Interviewer: One exposed loop arginine stands out at this site, because side chains from both antibody chains converge on it. The target is a helix-turn-helix domain protein from Planctomycetaceae, possibly a single domain of it. What do we start from?
Target sequence: MCDALRPARIDPDGIYHEGRAALLLNLPTATLQRARRENRLRYTRQGRAILYRGQWLLDWLEYDAHPAAEGRSDG
Starting antibody, heavy and light variable domains: VH: QVQLQQSGAELVRAGSSVKMSCKASGYTFTKFDMNWVKQRPGQGLEWIGYIEAEDGKASYNEKFKGKTTLTVDRSSSTAYMQLRSLTSEDAAVYFCARDKEFDEDSNTGVAGSWGQGTTLTVSS VL: DIQMTQTTSSLSASLGDRVTISCRASQDILELLNWYQQKPDGTVKLLIYYADFLQSGVPSRFSGSGSGTDYSLTISNLEHEDIATYFCQQILGDPETFGGGTKLEIK

A model of the two together, with the target as the first chain:
């Protein structure tokens, strides 16, 4: 399937629960959980649900982006 | 293996109170919220509320705030639910249910493990 | 309160069938939707959480789908052990609420 070769799209205006956000980013949920506990990923809480605006996820990815330096490749 | 062992069936007079228990084993009791759910005969499930086992703070469905009190005893890993001023509307099966295990966040409202239920009958 | 509606209260199917159980929310619940199975002896277990995430230990013939207000549980290759009542639950709003249940029988 051609869609299997495309990265998931985060809509900046979308609202995502933590499990969906992790799936779309292809990351473990623990990674998002740690980022919000360490105040690197903005979130909101509705009842017990953790919710993210798409822009907050995108901002977090940009904030954690590192330039290629000292031999590291982001490929 | 997570186990939630609920106390036995109760037959209680209308107007009185009852306190039922949910004894937890197989996990660190203080890490997880405990939910309580009501099921009347032939009817669906109704969420009563939950209690944070770590600090004993309870959150209630507004419908049940005047009816129920949720507590925990951390030393015995046991959650309790007290119902007061019993009426025939309180006759039901009551379940405790622990939140699903997640990595660093165990308090999500997804009821991952359920007790066997406690049947309450109310006599006039 | 967010109301959860399971229009079909009772469903009969044959072994090996594929069945779909529907659940509708009175407003968008952002896929914060769980499915539970209650066996005839009264025991309850989690099947699906967050609309389409399969709980550990649940057979892969169970699957969930949906978004917004419309959600479904699908059981493929129906087996005798699937005789049960199935409940959806939303966990976005306060109070959390359940659908009325769909009883599945094998004919």
């Amino acid at each position: 399937m051609c869609d299997a070769l495309r990265p998931a799209r985060i809509d900046p205006d979308g609202i995502y629960h933590e499990g969906r956000a992790a799936l779309l980013l292809n990351l473990p949920t623990a990674t998002l959980q740690r980022a919000r506990r360490e105040n690197r990923l903005r979130y909101t809480r509705q009842g017990r649900a953790i919710l993210y605006r798409g822009q907050w996820l995108l901002d977090w990815l940009e904030y954690d982006a590192h330039p290629a330096a000292e031999g590291r490749s982001d490929g | 293996q997570v186990q939630l062992q609920q106390s036995g069936a109760e037959l209680v007079r209308a107007g009185s109170s009852v306190k039922m228990s949910c004894k937890a084993s197989g996990y660190t009791f203080t890490k997880f919220d405990m939910n309580w759910v009501k099921q009347r005969p032939g009817q669906g499930l109704e969420w009563i509320g939950y209690i944070e086992a770590e600090d004993g703070k309870a959150s209630y469905n507004e419908k049940f705030k005047g009816k129920t009190t949720l507590t925990v005893d951390r030393s015995s890993s046991t959650a309790y639910m007290q119902l007061r001023s019993l009426t025939s509307e309180d006759a039901a099966v009551y379940f405790c249910a622990r939140d699903k295990e997640f990595d660093e966040d165990s308090n999500t409202g997804v009821a991952g493990s359920w007790g066997q239920g406690t049947t309450l009958t109310v006599s006039s | 309160d967010i109301q959860m509606t399971q229009t079909t209260s009772s469903l009969s199917a044959s072994l090996g069938d594929r069945v779909t159980i529907s659940c509708r929310a009175s407003q968008d619940i952002l896929e914060l939707l769980n499915w539970y199975q209650q066996k005839p002896d009264g025991t309850v277990k989690l099947l699906i959480y967050y609309a389409d995430f399969l709980q550990s230990g649940v057979p892969s013939r169970f699957s969930g789908s949906g978004s917004g207000t419309d959600y479904s549980l699908t059981i493929s290759n129906l087996e005798h052990e699937d005789i049960a009542t199935y409940f959806c639950q939303q966990i976005l709003g306060d109070p959390e609420t359940f659908g009325g249940g769909t009883k599945l029988e094998i004919k």

Designer: That arginine is R48, and residue numbers simply count along each chain as shown. Both the structures and the binding changes we discuss are computer predictions; nobody has measured any of them. In the starting model, heavy D33 and D99 and light E96 form salt bridges with target R48, heavy N35 hydrogen-bonds to it, and heavy Y50 packs against it. Elsewhere, the third heavy loop (CDR-H3) reaches target Q33 and the arginines near it, while the light chain covers target R20 and a greasy patch around H17 and L51.

Interviewer: Assume light L92->V, in CDR-L3, is introduced. Is binding to the target predicted to drop?

Designer: No, it's predicted to stay about level, so the starting design remains the current lead. L92 packs on target Q46. V92 still does, and its backbone also hydrogen-bonds to Q46. Both side chains are greasy, which probably makes the swap easy to absorb.

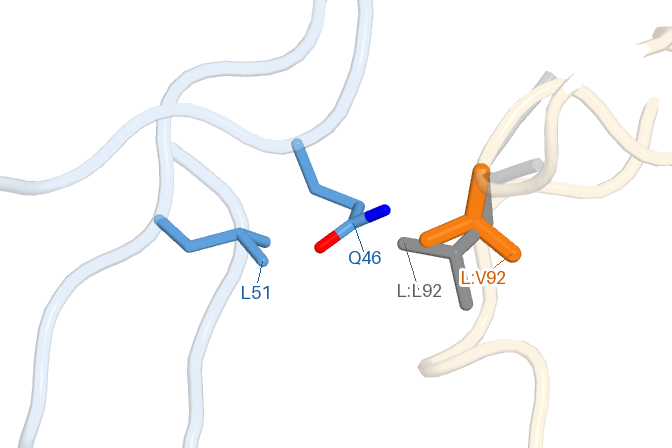
Light L92->V beside target Q46 and L51, with the old side chain in gray, the new one in orange and the target in blue. The close-ups each come from a single predicted structure, whose polar contacts are dashed; the discussion ignores those that don't recur across predictions.

Interviewer: Is the heavy D99->W mutant, changed in CDR-H3, a stronger or weaker binder than the current lead?

Designer: Far weaker, by prediction, so D99 stays. The aspartate forms a salt bridge with target R48. W99 only packs on that arginine, and the neighbouring hydrogen bond from heavy N35 to R48 disappears too. Losing a negative charge opposite a positive one is the likely reason.

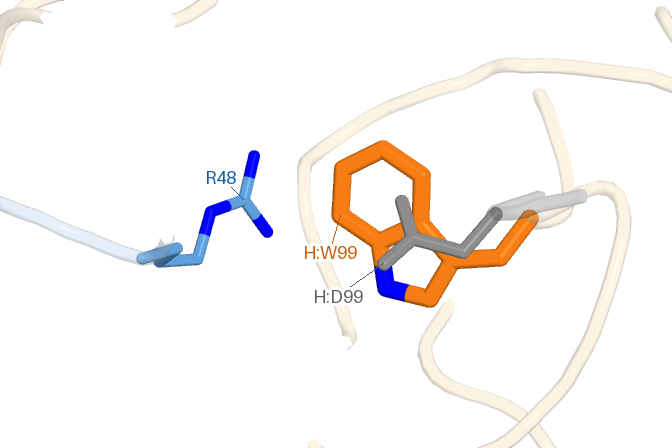
Heavy D99->W, drawn with target R48.

Interviewer: Quick question: does light L32->Y, in CDR-L1, make the binder bind the target better?

Designer: No, it's predicted to bind worse, and the lead keeps L32. The leucine packs on target H17 and A49. Y32 keeps both contacts, adds packing on L51, and its side chain hydrogen-bonds to the backbone of I50. On paper that is more contact, so the contact list doesn't explain the loss.

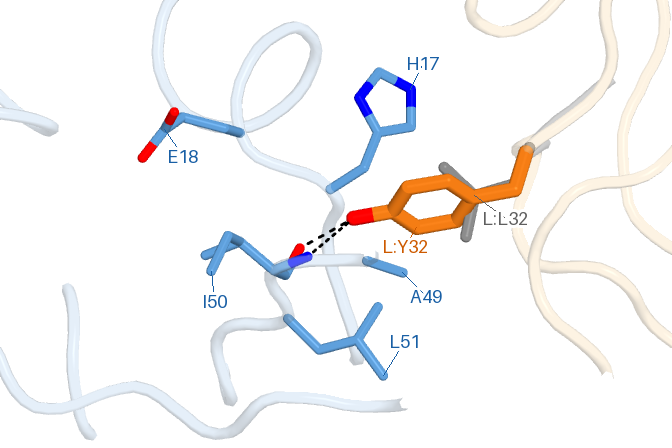
Light L32->Y, drawn with target H17, E18, A49, I50 and L51.

Interviewer: Would the binder bind better or worse after heavy D33->G, in CDR-H1?

Designer: Neither; the prediction is similar binding, and the lead is unchanged. D33 has a salt bridge with target R48, while G33 has no lasting contact with the target. Heavy N107 now packs on R48. Since D99 and light E96 also pair with that arginine, the charge at 33 may be one it can spare.

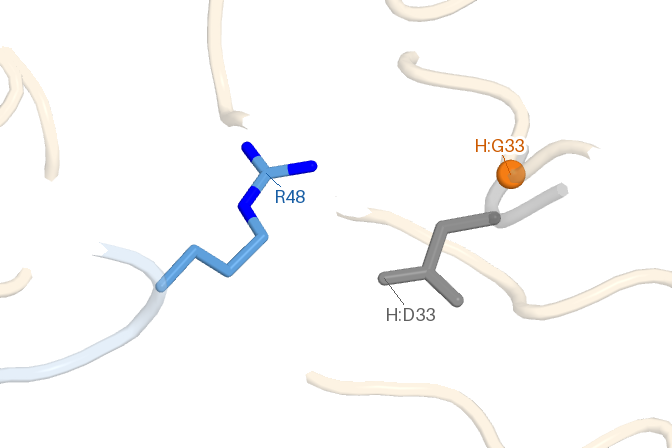
Heavy D33->G, drawn with target R48.

Interviewer: Is heavy T108->N, late in CDR-H3, an upgrade?

Designer: More of a sidegrade, according to the prediction, and it isn't carried forward. Both T108 and N108 only graze target R48. Nearby, heavy F102 gains a backbone hydrogen bond to target Q33, while heavy D105 loses its salt bridge with R36. A residue with so little contact plausibly has little influence.

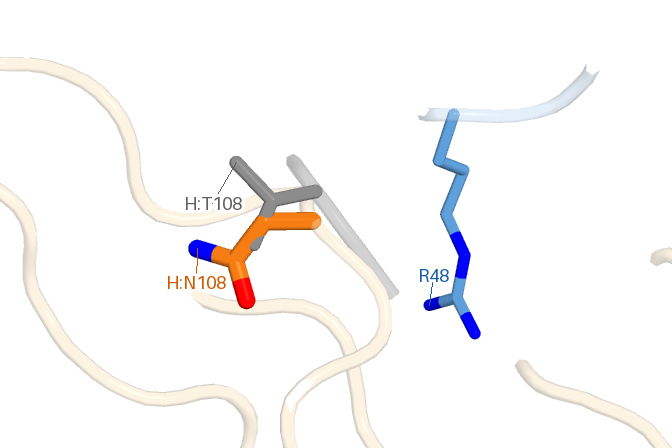
Heavy T108->N, drawn with target R48.

Interviewer: Three substitutions together: heavy D99->L, light E31->I and light D52->N. Do they improve binding, or are they a liability?

Designer: They're a serious liability: predicted binding is far worse, and the lead stands. D99 pairs with target R48, while E31 and D52 both form salt bridges with target R20. The mutant has no reliable predicted placement, so its new contacts can't be read. All three substitutions remove a negative charge facing an arginine, which likely hurts, but the shares can't be separated.

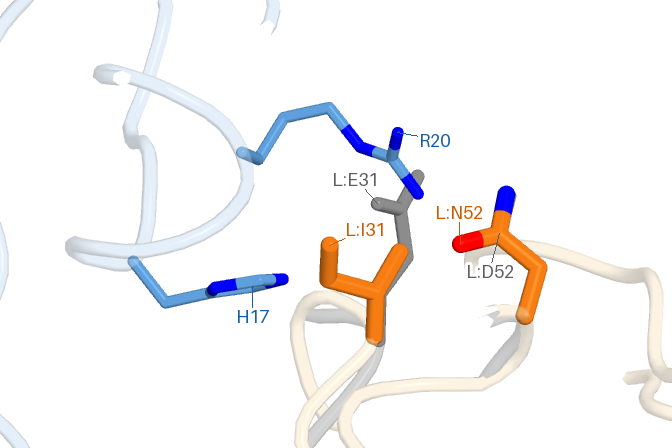
Light E31->I and D52->N near target H17 and R20, with the mutant laid onto the earlier design's pose.

Interviewer: Assume light D52->Y, in CDR-L2, is introduced alone. Is binding predicted to drop?

Designer: Yes, it's predicted to drop, so D52 is kept. The aspartate's salt bridge with target R20 goes, and Y52 hardly makes contact with that arginine. The missing charge pair is the simplest explanation.

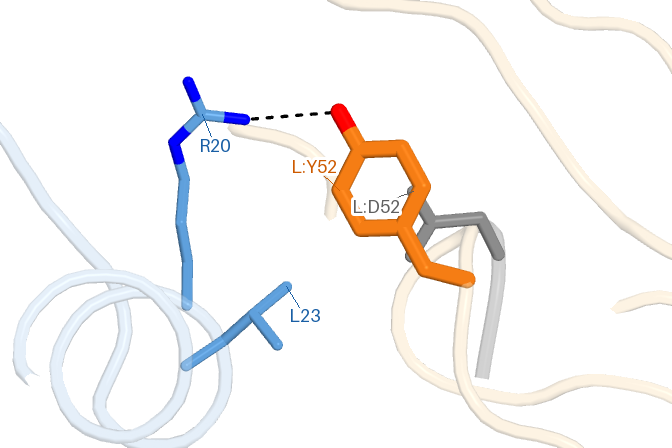
Light D52->Y, drawn with target R20 and L23.

Interviewer: Is the light F53->K mutant, one position along, stronger or weaker than the current lead?

Designer: Far weaker, as predicted, and it's set aside. F53 packs on target G19, R20 and L23. K53 gives up that packing and puts a positive charge close to R20, which loses its salt bridges with light E31 and D52. Repulsion between like charges probably contributes.

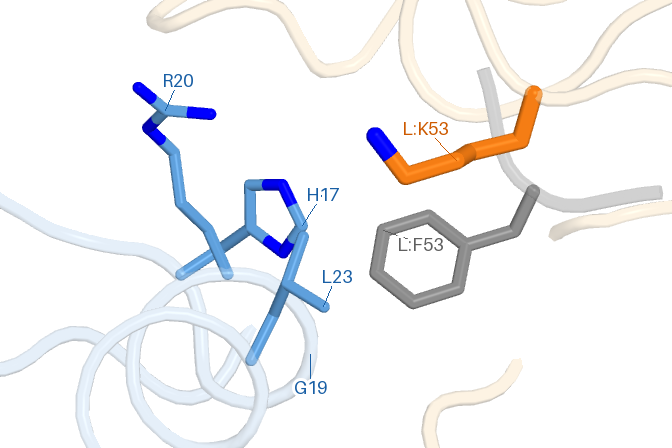
Light F53->K, drawn with target H17, G19, R20 and L23.

Interviewer: Quick question: does light F53->Y make the binder bind better?

Designer: No, the prediction is worse binding, though not as bad as with lysine. F53 remains in the lead. Y53 trades the packing on G19, R20 and L23 for a side-chain hydrogen bond to the backbone of G19. The added polar group may suit this greasy contact poorly.

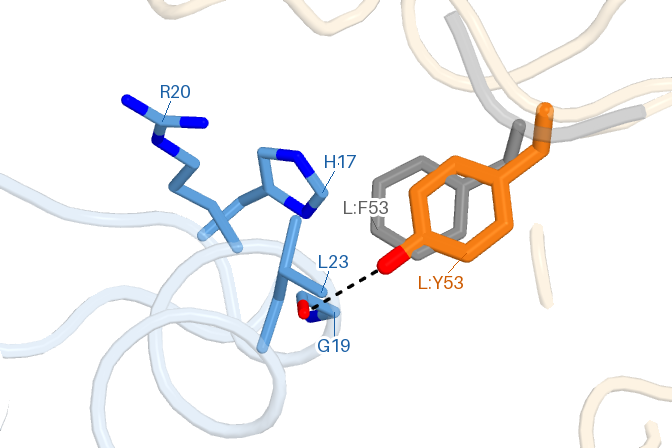
Light F53->Y, drawn with target H17, G19, R20 and L23.

Interviewer: Would the binder bind better or worse after light L32->R?

Designer: Far worse, the prediction says, so L32 stays again. The leucine's packing on target H17 and A49 has no dependable replacement, because the mutant's placement is itself uncertain. A large charged side chain is probably a bad fit where a greasy one was packing.

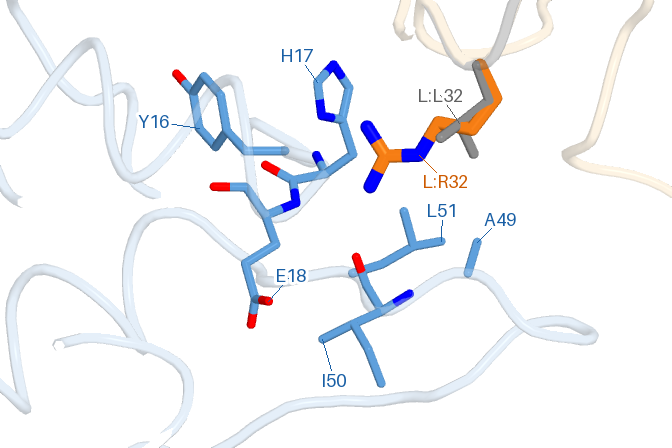
Light L32->R near target Y16, H17, E18, A49, I50 and L51, with the mutant laid onto the earlier design's pose.

Interviewer: Back to heavy 33. Is D33->T an upgrade?

Designer: Yes, a predicted upgrade, and T33 enters the current lead. The salt bridge between D33 and target R48 is gone, and T33 merely brushes the arginine. Meanwhile heavy N107 hydrogen-bonds to R48 and packs on it, and heavy F102 gains a backbone hydrogen bond to Q33. Against that, heavy D105 loses its salt bridge with R36, and light F53 its packing on G19. With gains and losses on both sides, the contacts don't settle why it improves.

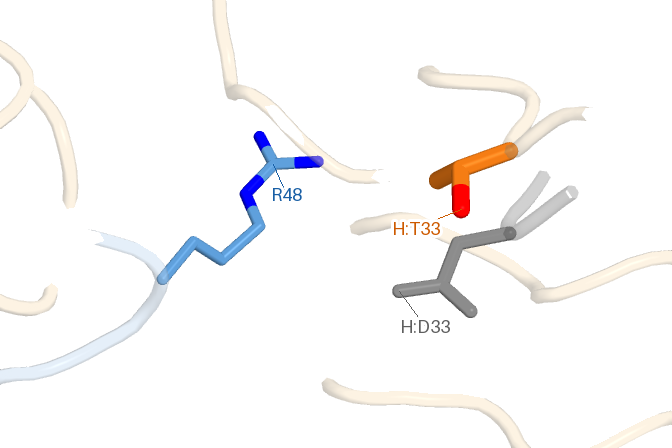
Heavy D33->T, drawn with target R48.

Interviewer: On top of T33, take three neighbours in CDR-H3: heavy F102->I, D103->G and E104->D. Do they improve binding, or are they a liability?

Designer: They improve it, by prediction, and all three join the lead. I102 keeps the backbone hydrogen bond to target Q33. D104 keeps E104's backbone hydrogen bond to Q33 and its salt bridge with R37. G103 is the real change: D103 hydrogen-bonds to T29 and the backbone of A30 and packs on A30, whereas glycine only skims that area. The contacts don't show where the gain comes from, and no single substitution can claim it.

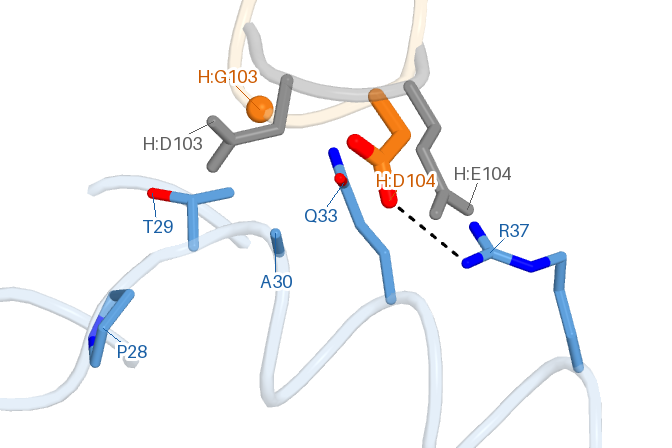
Heavy D103->G and E104->D, drawn with target P28, T29, A30, Q33 and R37.

Interviewer: Assume heavy T33->Y, heavy G103->Y and light I91->L are introduced together. Is binding predicted to drop?

Designer: Yes, and by a lot, so none is kept. T33 and Y33 both touch target R48 only lightly. G103 and I91 make slight contacts that their replacements lose. The bigger change is next door: I102 and D104 lose their backbone hydrogen bonds to Q33, and D104 its salt bridge with R37. Perhaps the bulk of the new tyrosines disturbs the loop, but the trio can't be untangled.

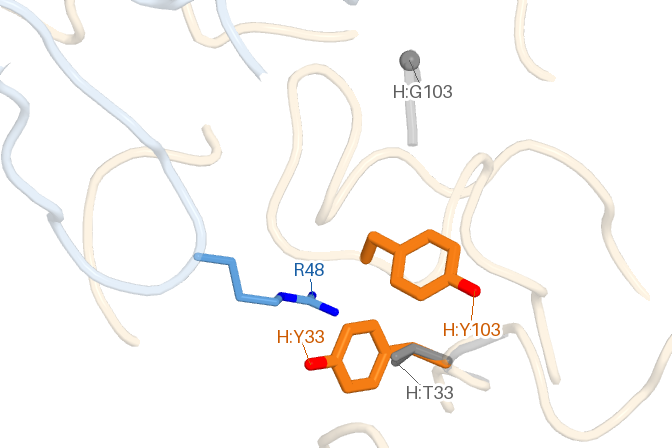
Heavy G103->Y and T33->Y near target R48, with the old binder laid onto the new pose.

Interviewer: Is the light F53->W mutant a stronger or weaker binder than the current lead?

Designer: Neither; it's predicted to be about on par, so F53 remains. In this lead F53 packs on target G19 and L23, and W53 keeps the G19 contact. The salt bridges from light E31 and D52 to R20 vanish from the model, while light L92 gains packing on L51. Keeping a large, mostly greasy aromatic ring may offset those losses.

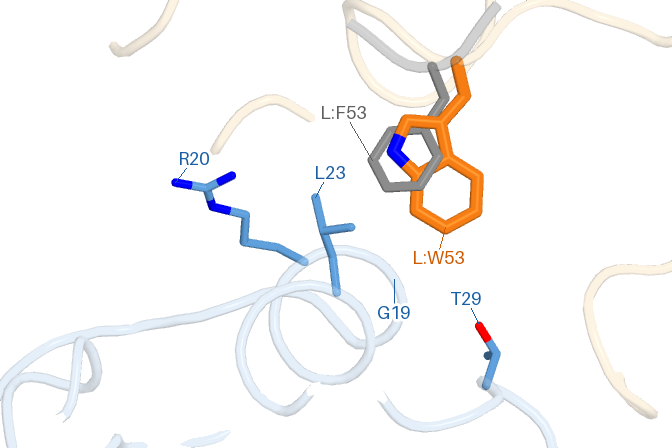
Light F53->W, drawn with target G19, R20, L23 and T29.

Interviewer: Quick question: do heavy I102->Q, heavy D105->M and light D52->W together make the binder bind better?

Designer: No, they're predicted to make it far worse, and the lead is unchanged. Q102 loses the backbone hydrogen bond to target Q33, and so does neighbouring D104. D105 hydrogen-bonds to Q33 and pairs with R36; M105 instead packs on R36 and R37, with a backbone hydrogen bond to R36. W52 has only a faint touch on R20 and L23 in place of D52's salt bridge. Two lost negative charges near arginines probably matter, but the blame stays shared.

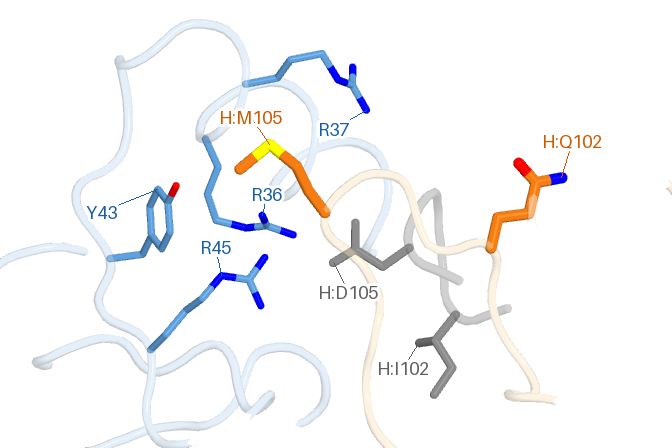
Heavy D105->M and I102->Q near target R36, R37, Y43 and R45, with the old binder laid onto the new pose.

Interviewer: Would the binder bind better or worse after heavy T33->D, which restores the original residue?

Designer: Neither; it should be similar, so T33 stays. D33 regains the salt bridge with target R48, but heavy N107 loses its hydrogen bond to the same arginine. One contact may simply replace the other. It also means threonine's earlier advantage doesn't show up in this newer background.

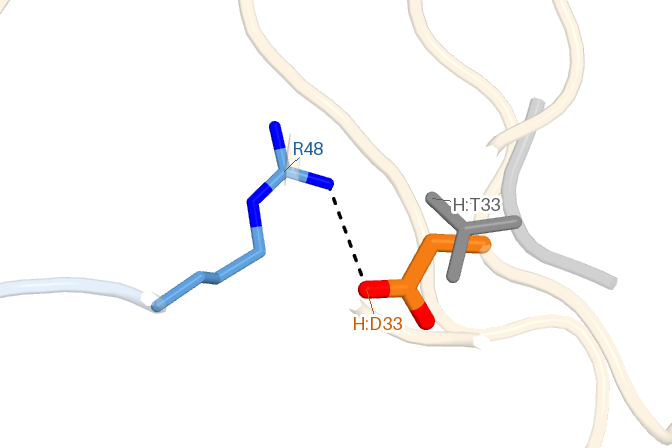
Heavy T33->D, drawn with target R48.

Interviewer: Are heavy N35->D, heavy N107->D and light E31->D, taken together, an upgrade?

Designer: No, more of a predicted sidegrade, and none is adopted. N35 and N107 hydrogen-bond to target R48; as aspartates, both form salt bridges with it, and D107 also packs there. D31 keeps E31's salt bridge with R20. R48 already has acidic partners in heavy D99 and light E96, so further charge may add little.

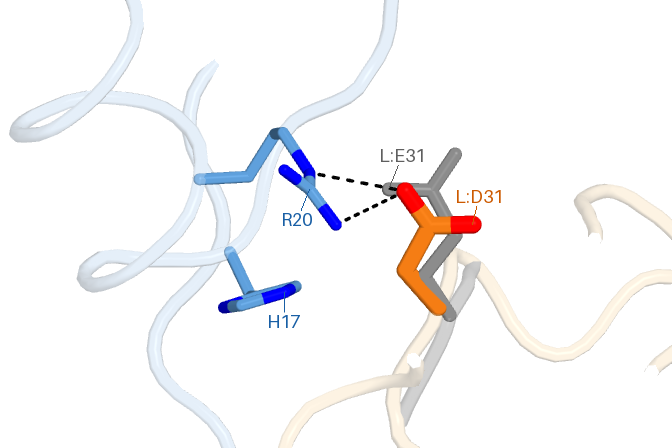
Light E31->D, drawn with target H17 and R20.

Interviewer: So which design finishes best?

Designer: The lead carrying heavy D33->T, F102->I, D103->G and E104->D, with the light chain untouched. It's predicted to bind far better than the start, with a confidently modelled interface.
Final design, heavy and light variable domains: VH: QVQLQQSGAELVRAGSSVKMSCKASGYTFTKFTMNWVKQRPGQGLEWIGYIEAEDGKASYNEKFKGKTTLTVDRSSSTAYMQLRSLTSEDAAVYFCARDKEIGDDSNTGVAGSWGQGTTLTVSS VL: DIQMTQTTSSLSASLGDRVTISCRASQDILELLNWYQQKPDGTVKLLIYYADFLQSGVPSRFSGSGSGTDYSLTISNLEHEDIATYFCQQILGDPETFGGGTKLEIK

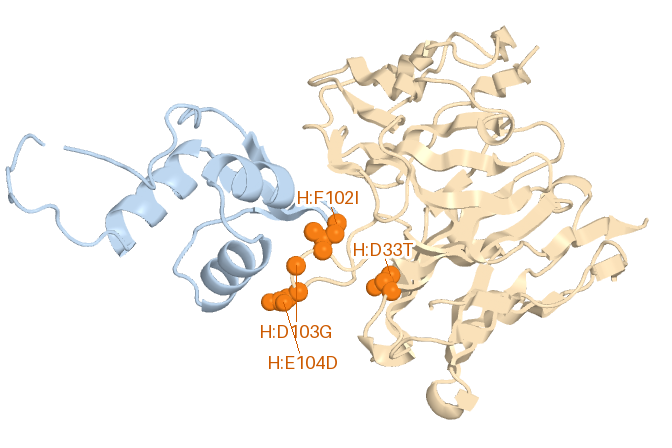
The whole final complex, with the target in pale blue, the binder in pale orange and the side chains that differ from the start as orange spheres.

Interviewer: What does this target want from a binder?

Designer: The predictions favor negative charge facing its arginines. Heavy D99 should stay acidic for R48: tryptophan there is far worse, and leucine appears in a failed combination. Light D52 serves R20, and losing its charge hurts alone and features in two failed combinations. At light 31, aspartate and glutamate both keep the R20 pairing. Heavy D104 and D105 pair with R37 and R36, though D105 is tested only in company. Light E96 also pairs with R48, but is never varied.

The light chain also needs grease. Leucine is the best choice tried at light 32, ahead of tyrosine and far ahead of arginine. Light 53 favors phenylalanine or tryptophan; tyrosine is worse and lysine much worse. Light 92 accepts leucine or valine.

Heavy 33 is forgiving of small or acidic residues, since glycine, threonine and aspartate all hold up. Tyrosine there, like tyrosine at heavy 103, is tried only within a failed trio, so caution is wiser than a firm rule. Above all, avoid positive charge beside R20, avoid stripping acids from the arginines, and don't expect extra acids around R48 to keep paying off.